A glutamate on a helix of YffB, a reductase from Methylococcus, sits beside a histidine and meets a tyrosine, a leucine and an arginine from the starting nanobody. All structures and outcomes here are computed: each verdict comes from a predicted interface, not a laboratory measurement.

Target: MTTLTLYGIANCEACRKARQALESRGRSSCFHDLRRDGLDRLLLERMVTDLGWENLLNRRSATWRALPESIRTPLQRERALELMLEHPTLIKRPVVERAGRFFLGLADLLP

Starting nanobody: DVQLQASGGGSVQAGGSLRLSCVASQNIENMFSMGWYRQVPGSQRERVALIFQGEGEYAGSVEGRFTISRDNAKNSIYLQMNNLKPEDSAVYYCRALADGFYWGQGTQVTVSS

In silico complex, binder last:
Amino acid sequence: MTTLTLYGIANCEACRKARQALESRGRSSCFHDLRRDGLDRLLLERMVTDLGWENLLNRRSATWRALPESIRTPLQRERALELMLEHPTLIKRPVVERAGRFFLGLADLLP
Amino acid sequence: DVQLQASGGGSVQAGGSLRLSCVASQNIENMFSMGWYRQVPGSQRERVALIFQGEGEYAGSVEGRFTISRDNAKNSIYLQMNNLKPEDSAVYYCRALADGFYWGQGTQVTVSS
Repeated sequence: MTTLTLYGIANCEACRKARQALESRGRSSCFHDLRRDGLDRLLLERMVTDLGWENLLNRRSATWRALPESIRTPLQRERALELMLEHPTLIKRPVVERAGRFFLGLADLLP
Repeated sequence: DVQLQASGGGSVQAGGSLRLSCVASQNIENMFSMGWYRQVPGSQRERVALIFQGEGEYAGSVEGRFTISRDNAKNSIYLQMNNLKPEDSAVYYCRALADGFYWGQGTQVTVSS
């Protein structure tokens, strides 16, 4: 039985709902808070490898809307990663890890 | 270009305090965010504290012990580090996001038992 790791922000409603959905199905999970527990370059690179940086980027966040236009346009991979490392609210949540693979949300992981 | 100059590192006994300072070459009111990172040899640089939208955000390992602040009149941010532990020993770097990403030079903090 593989424990899932959910990556997110502690007060995020989507993360809370995902944990509740897993609990109701008897699935084990650990929560990793990207602000408090950390996010380093190596971890982010692994997420990006599986998901793509454009897909991982949360363009609907208040943080994204507050960024200077000169930073948002044009956006390339390295700048996107640096932004996500500095401001994890720019990462779509939850990111779910199962057996070393990364997914956005639970849709592809629940039968 | 924004230049950042960090200072205030040094050696201190466990339980002690230090205050790091970072002076920017441009008006810090125009910066999107500013903060402190630290690095131990052989490890990746980790975020310690960040000022974003007037609020401080902290790594769990320093929450309650460290306080980030800013002084717009002095174009500076600070990291007040209280109740220091040997595991806080690292090179500390100031960082800013403005029209790009900027790093200061590191300042060494050494905490002995």

Numbering runs sequentially along each chain, and mutated positions always belong to the nanobody.

What happens with E to F at position 57, A to G at 98 and D to T at 99? In CDR2, E57 forms a salt bridge with target R35. In CDR3, A98 grazes target P68 and I71, and D99 grazes target S70 and I71.

Result: Predicted affinity is about the same, so the starting design stays. F57 lies against target R35, and the T99 backbone hydrogen-bonds to target S70. New contacts may offset the lost salt bridge.

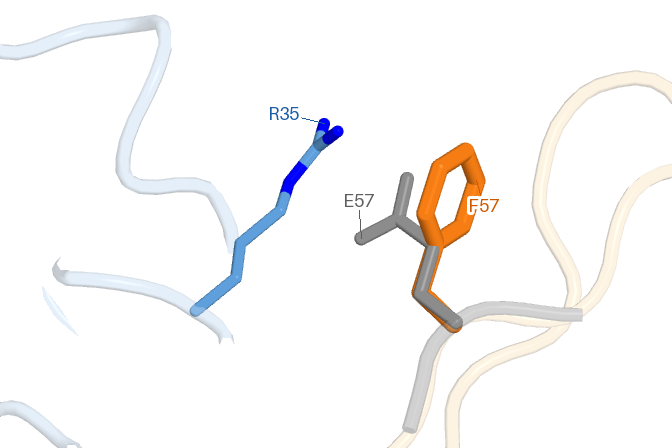
E to F at position 57 beside target R35, with the old side chain gray, the new one orange and target residues blue. These views use one predicted model apiece and draw its polar contacts as dashes; some don't hold up in repeat predictions, and the text doesn't count them.

What does F to E at position 32 do? This CDR1 ring nestles among target A66, L67, P68 and H87.

Result: The mutation is expected to hurt and is dropped. E32 keeps only target P68, and nanobody S33 loses its hydrogen bond to target H87. A carboxylate probably suits this largely nonpolar patch poorly.

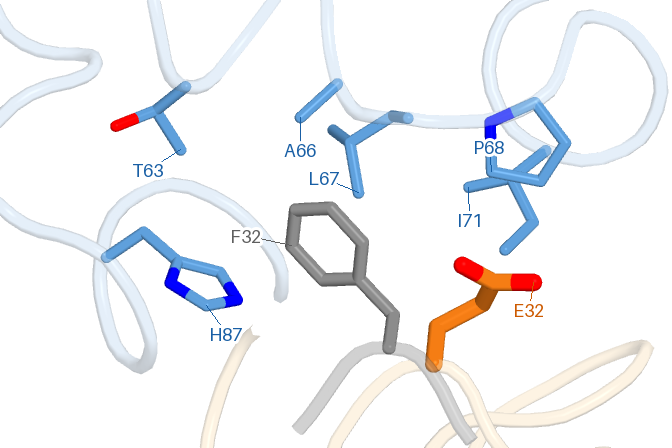
F to E at position 32, with target A66, L67, P68 and H87.

What about F to I at position 32, Q to I at 53 and A to M at 98? F32 covers that same patch, while Q53 in CDR2 skims target A66 and A98 skims target P68 and I71.

Result: This step underperforms in silico and is discarded. I53 settles against target A66, but I32 holds only target P68, and the hydrogen bond to target H87 disappears again. Hydrophobicity alone may not replace the ring, though the companion mutations could contribute.

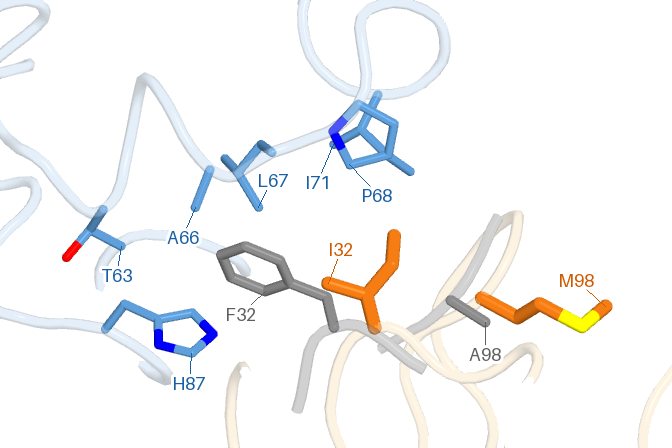
F to I at position 32 and A to M at 98, with target P68, I71 and H87.

How do L to Y at position 50, R to H at 95 and D to V at 99 fare? L50 in CDR2 touches target E86 and H87, R95 in CDR3 forms a salt bridge with that glutamate, and D99 is peripheral.

Result: Predicted affinity is lower, and none is kept. Y50 touches only target H87, while H95 offers target E86 a hydrogen bond. Losing the charge pair is a plausible cause.

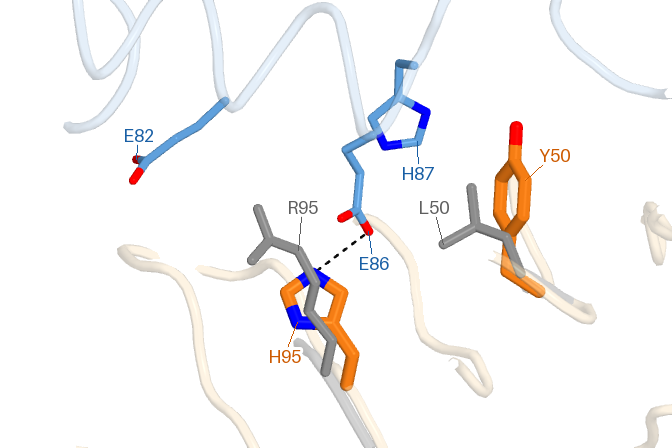
L to Y at position 50 and R to H at 95, with target E82, E86 and H87.

What follows from F to Y at position 32, S to K at 33 and G to L at 100? F32 and S33 both engage target H87, and G100 brushes target I71.

Result: The combination underperforms badly in silico and is dropped. The nanobody cannot be placed reliably, so no contacts explain the loss.

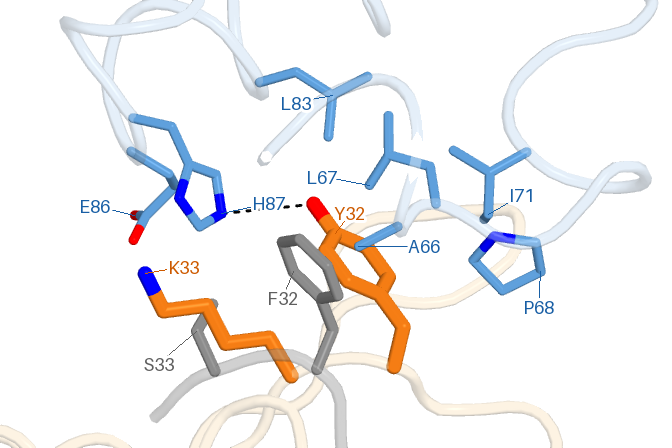
F to Y at position 32 and S to K at 33, with target P68, E86 and H87.

What does D to T at position 99 do alone? The aspartate only skirts target S70 and I71.

Result: Predicted affinity hardly moves, and D99 stays. Threonine just reaches target I71, suggesting this side chain matters little.

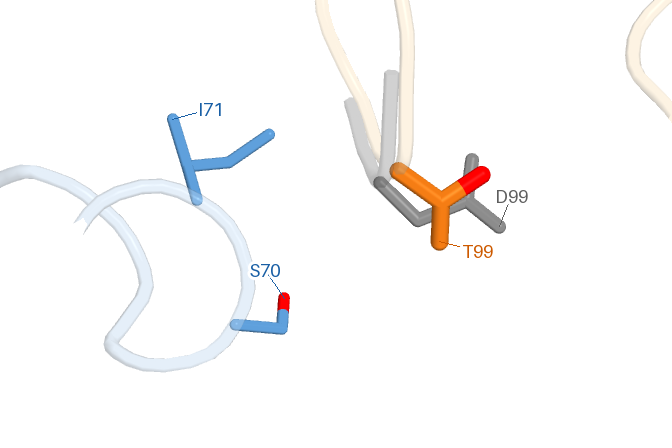
D to T at position 99, with target S70 and I71.

And A to Y at position 98? The alanine makes glancing contact with target P68 and I71.

Result: The designs tie in silico, so A98 remains. The ring engages those residues no more closely, probably adding little buried surface.

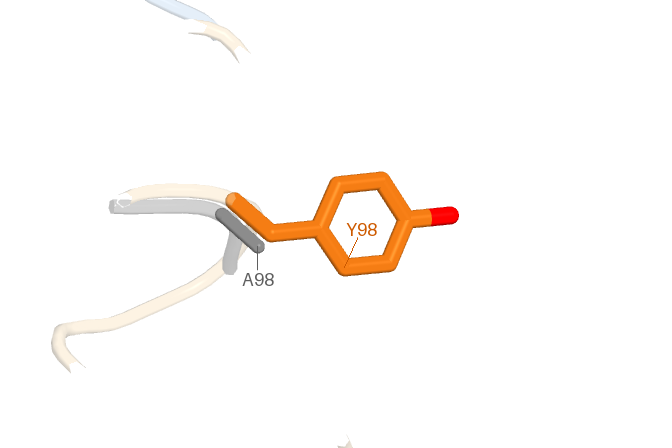
A to Y at position 98, with no target residue near enough to draw.

What comes of S to N at position 33, Q to L at 53 and A to L at 98? S33 hydrogen-bonds to target H87, while the others sit at the rim.

Result: These mutations are expected to hurt greatly and are discarded. No dependable binding arrangement emerges. The earlier step that ended this way also enlarged S33, hinting at limited room there.

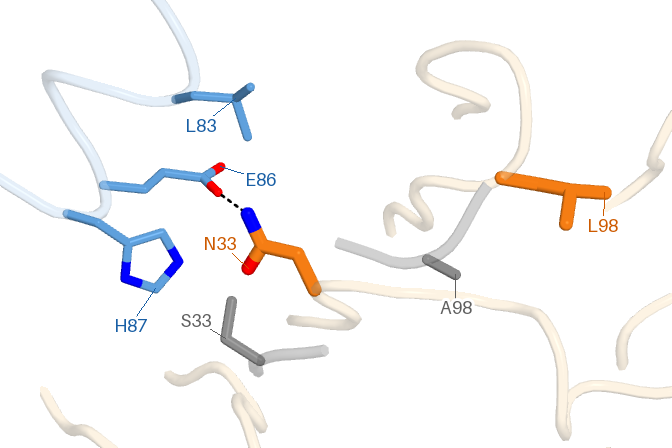
S to N at position 33 and A to L at 98, with target L83, E86 and H87.

How about F to Y at position 32, F to Q at 52 and F to L at 101? F32 covers the patch around target P68, F52 rests on target T63 and H87, and F101 in CDR3 lies against target E82 and L83.

Result: Predicted affinity is lower, leaving the start as the best design so far. Y32 loses target P68, Q52 scarcely reaches target H87, and L101 keeps the ring's partners. Nanobody Y37 also loses its hydrogen bond to target E86. No single mutation can be blamed.

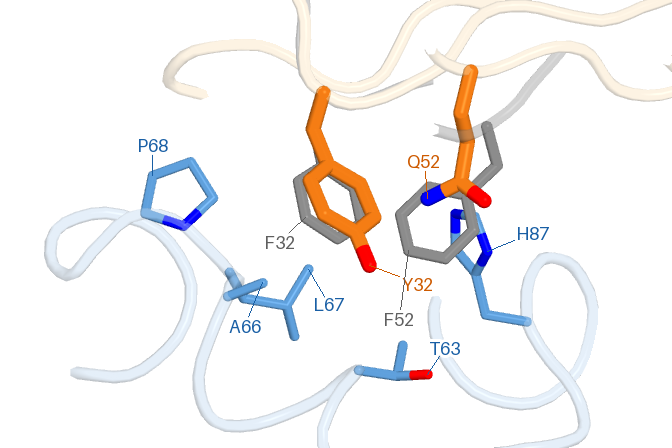
F to Y at position 32 and F to Q at 52, with target T63, P68 and H87.

What is the effect of F to K at position 101? The ring contacts target E82 and L83.

Result: Predicted affinity is much lower, so F101 stays. Lysine forms a salt bridge with target E82 but abandons target L83, and nanobody Y37 and R47 lose their hydrogen bonds to target E86. The charge pair apparently cannot replace nonpolar packing.

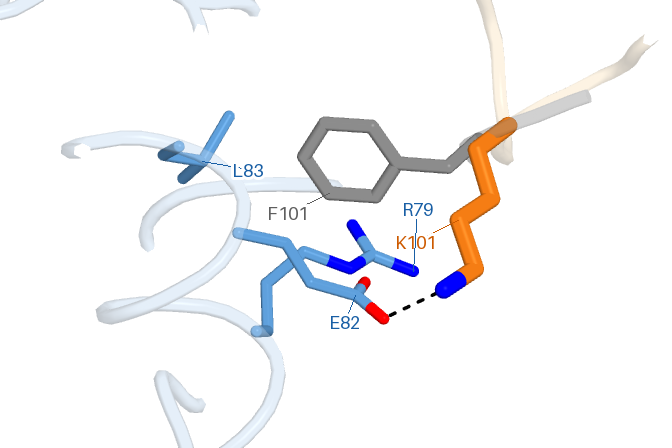
F to K at position 101, with target R79, E82 and L83.

What happens with F to P at position 52, E to F at 57 and A to G at 98? F52 touches target T63 and H87, E57 pairs with target R35, and A98 is at the rim.

Result: This design outperforms the start in silico and becomes the best design so far. P52 has no lasting target contact, F57 leans on target R35, and G98 remains peripheral. Framework R47 shifts its hydrogen bonding from the backbone of target E86 to that of target L34 and L85.

The mutations at 57 and 98 made no difference earlier alongside T99, which points to proline, at least in their company. It may reshape CDR2 and let the nanobody sit differently.

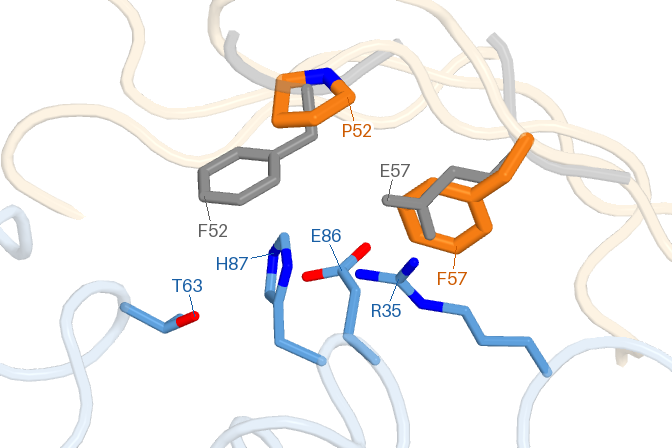
E to F at position 57 and F to P at 52, with target R35, T63, E86 and H87.

What does G to P at position 56 do? This CDR2 glycine makes no consistent contact with the target.

Result: Predicted affinity is higher, and the mutation is carried forward. Proline makes no consistent contact either, so contacts do not explain the gain. It may stiffen the loop in a useful shape.

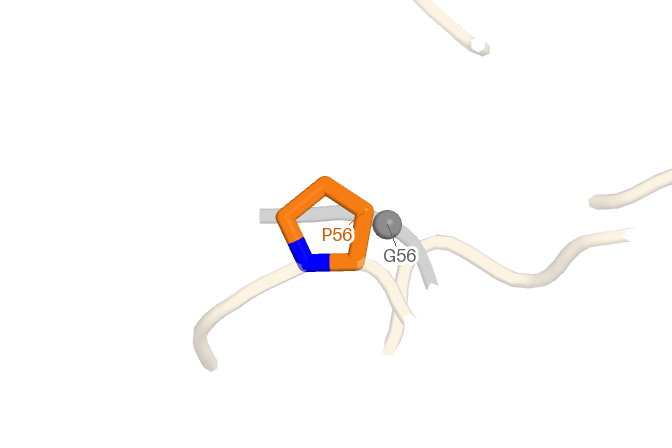
G to P at position 56, with no target residue close enough to show.

How do S to T at position 33, P to Y at 52 and G to R at 98 fare? S33 hydrogen-bonds to target H87, which P52 now brushes, and G98 grazes target P68 and I71.

Result: The step falls far short in silico and is dropped. T33 bonds to target E86 instead, Y52 rests on target H87, and R98 stays marginal. Nanobody F32 loses target T63 and H87, and nanobody Y37 loses its bond to target E86, suggesting a disturbed interface core.

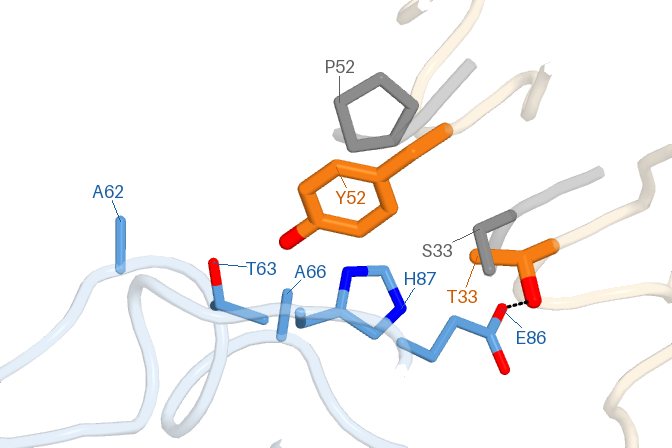
P to Y at position 52 and S to T at 33, with target T63, E86 and H87.

What does D to T at position 99 do in this background? The D99 backbone now hydrogen-bonds to target S70.

Result: It is expected neither to help nor to hurt, and D99 stays. T99 makes the same bond, which needs no particular side chain.

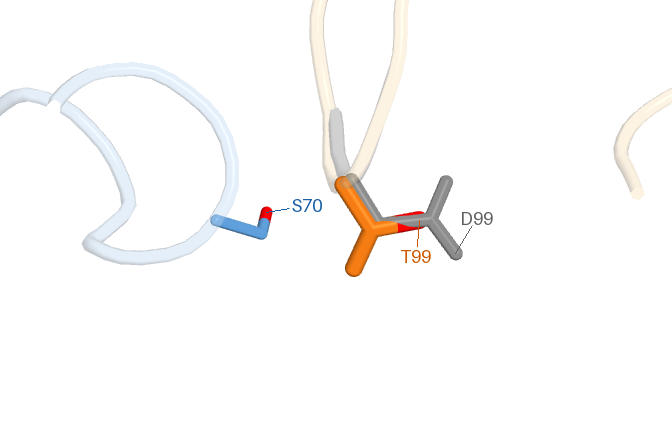
D to T at position 99, with target S70.

What about M to V at position 34? This CDR1 methionine has no regular partner on the target.

Result: Predicted affinity is essentially unchanged, and M34 is retained. Valine also lacks a partner, which probably explains the tie.

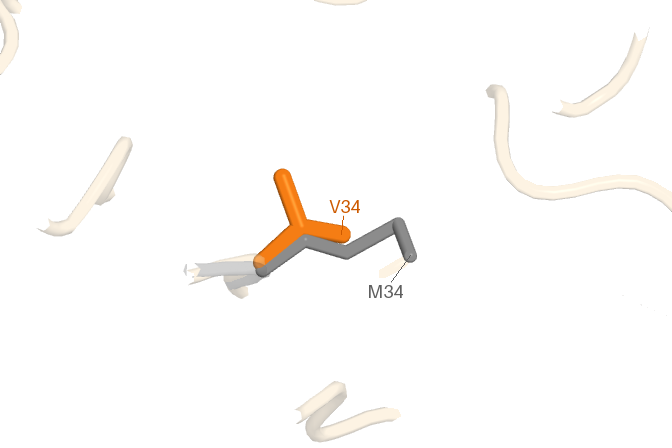
M to V at position 34, with no target residue within drawing range.

What follows from P to F at position 52, F to E at 57 and F to L at 101? P52 skims target H87, F57 lies on target R35, and F101 spans target R79, E82 and L83.

Result: Predicted affinity is far lower, and none is kept. F52 regains target T63 and H87 and E57 its salt bridge, but L101 shifts to target I71, and nanobody R47 loses its bonds to target L34 and L85. Both the CDR2 reversal and the lost ring at 101 may contribute.

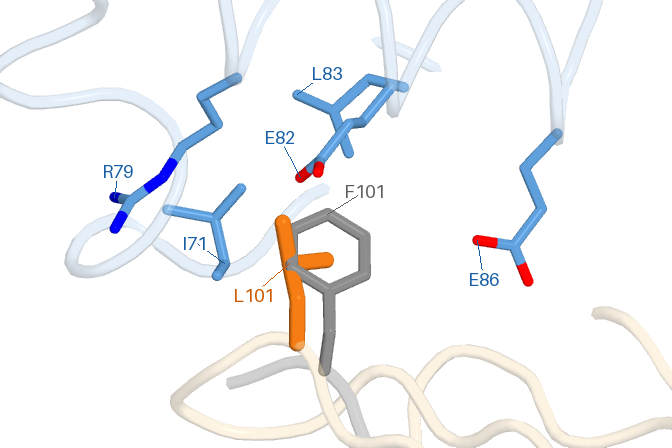
F to L at position 101, with target I71, R79, E82 and L83.

The best design overall carries F to P at position 52, G to P at 56, E to F at 57 and A to G at 98. Its predicted affinity is far higher than the starting design's, and its interface is modelled with confidence.

Final nanobody: DVQLQASGGGSVQAGGSLRLSCVASQNIENMFSMGWYRQVPGSQRERVALIPQGEPFYAGSVEGRFTISRDNAKNSIYLQMNNLKPEDSAVYYCRALGDGFYWGQGTQVTVSS

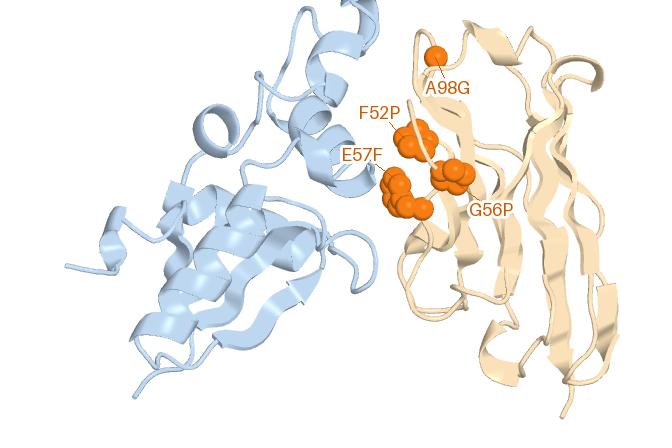
The whole final complex, with the target pale blue, the nanobody pale orange and side chains that differ from the start as orange spheres.

The predictions favor a binder that surrounds target E86 and H87. Nanobody R95 supplies positive charge to target E82 and E86, nanobody Y37 and L50 add a hydrogen bond and packing at that second glutamate, and a small serine at 33 bonds to target H87. Phenylalanine is preferred at 32, for the patch around target P68, and at 101, against target R79, E82 and L83. Nanobody R47, F57, G60 and E63 hold the target loop from L34 to R36 through backbone hydrogen bonds, packing and a salt bridge.

Prolines at 52 and 56 are favored, probably for loop shape, while positions 34, 98 and 99 tolerate the single mutations tried. The predictions argue against charge at 32 or 101 and, less certainly because those mutations come in groups, against other replacements of these rings, enlarging S33 or giving up R95.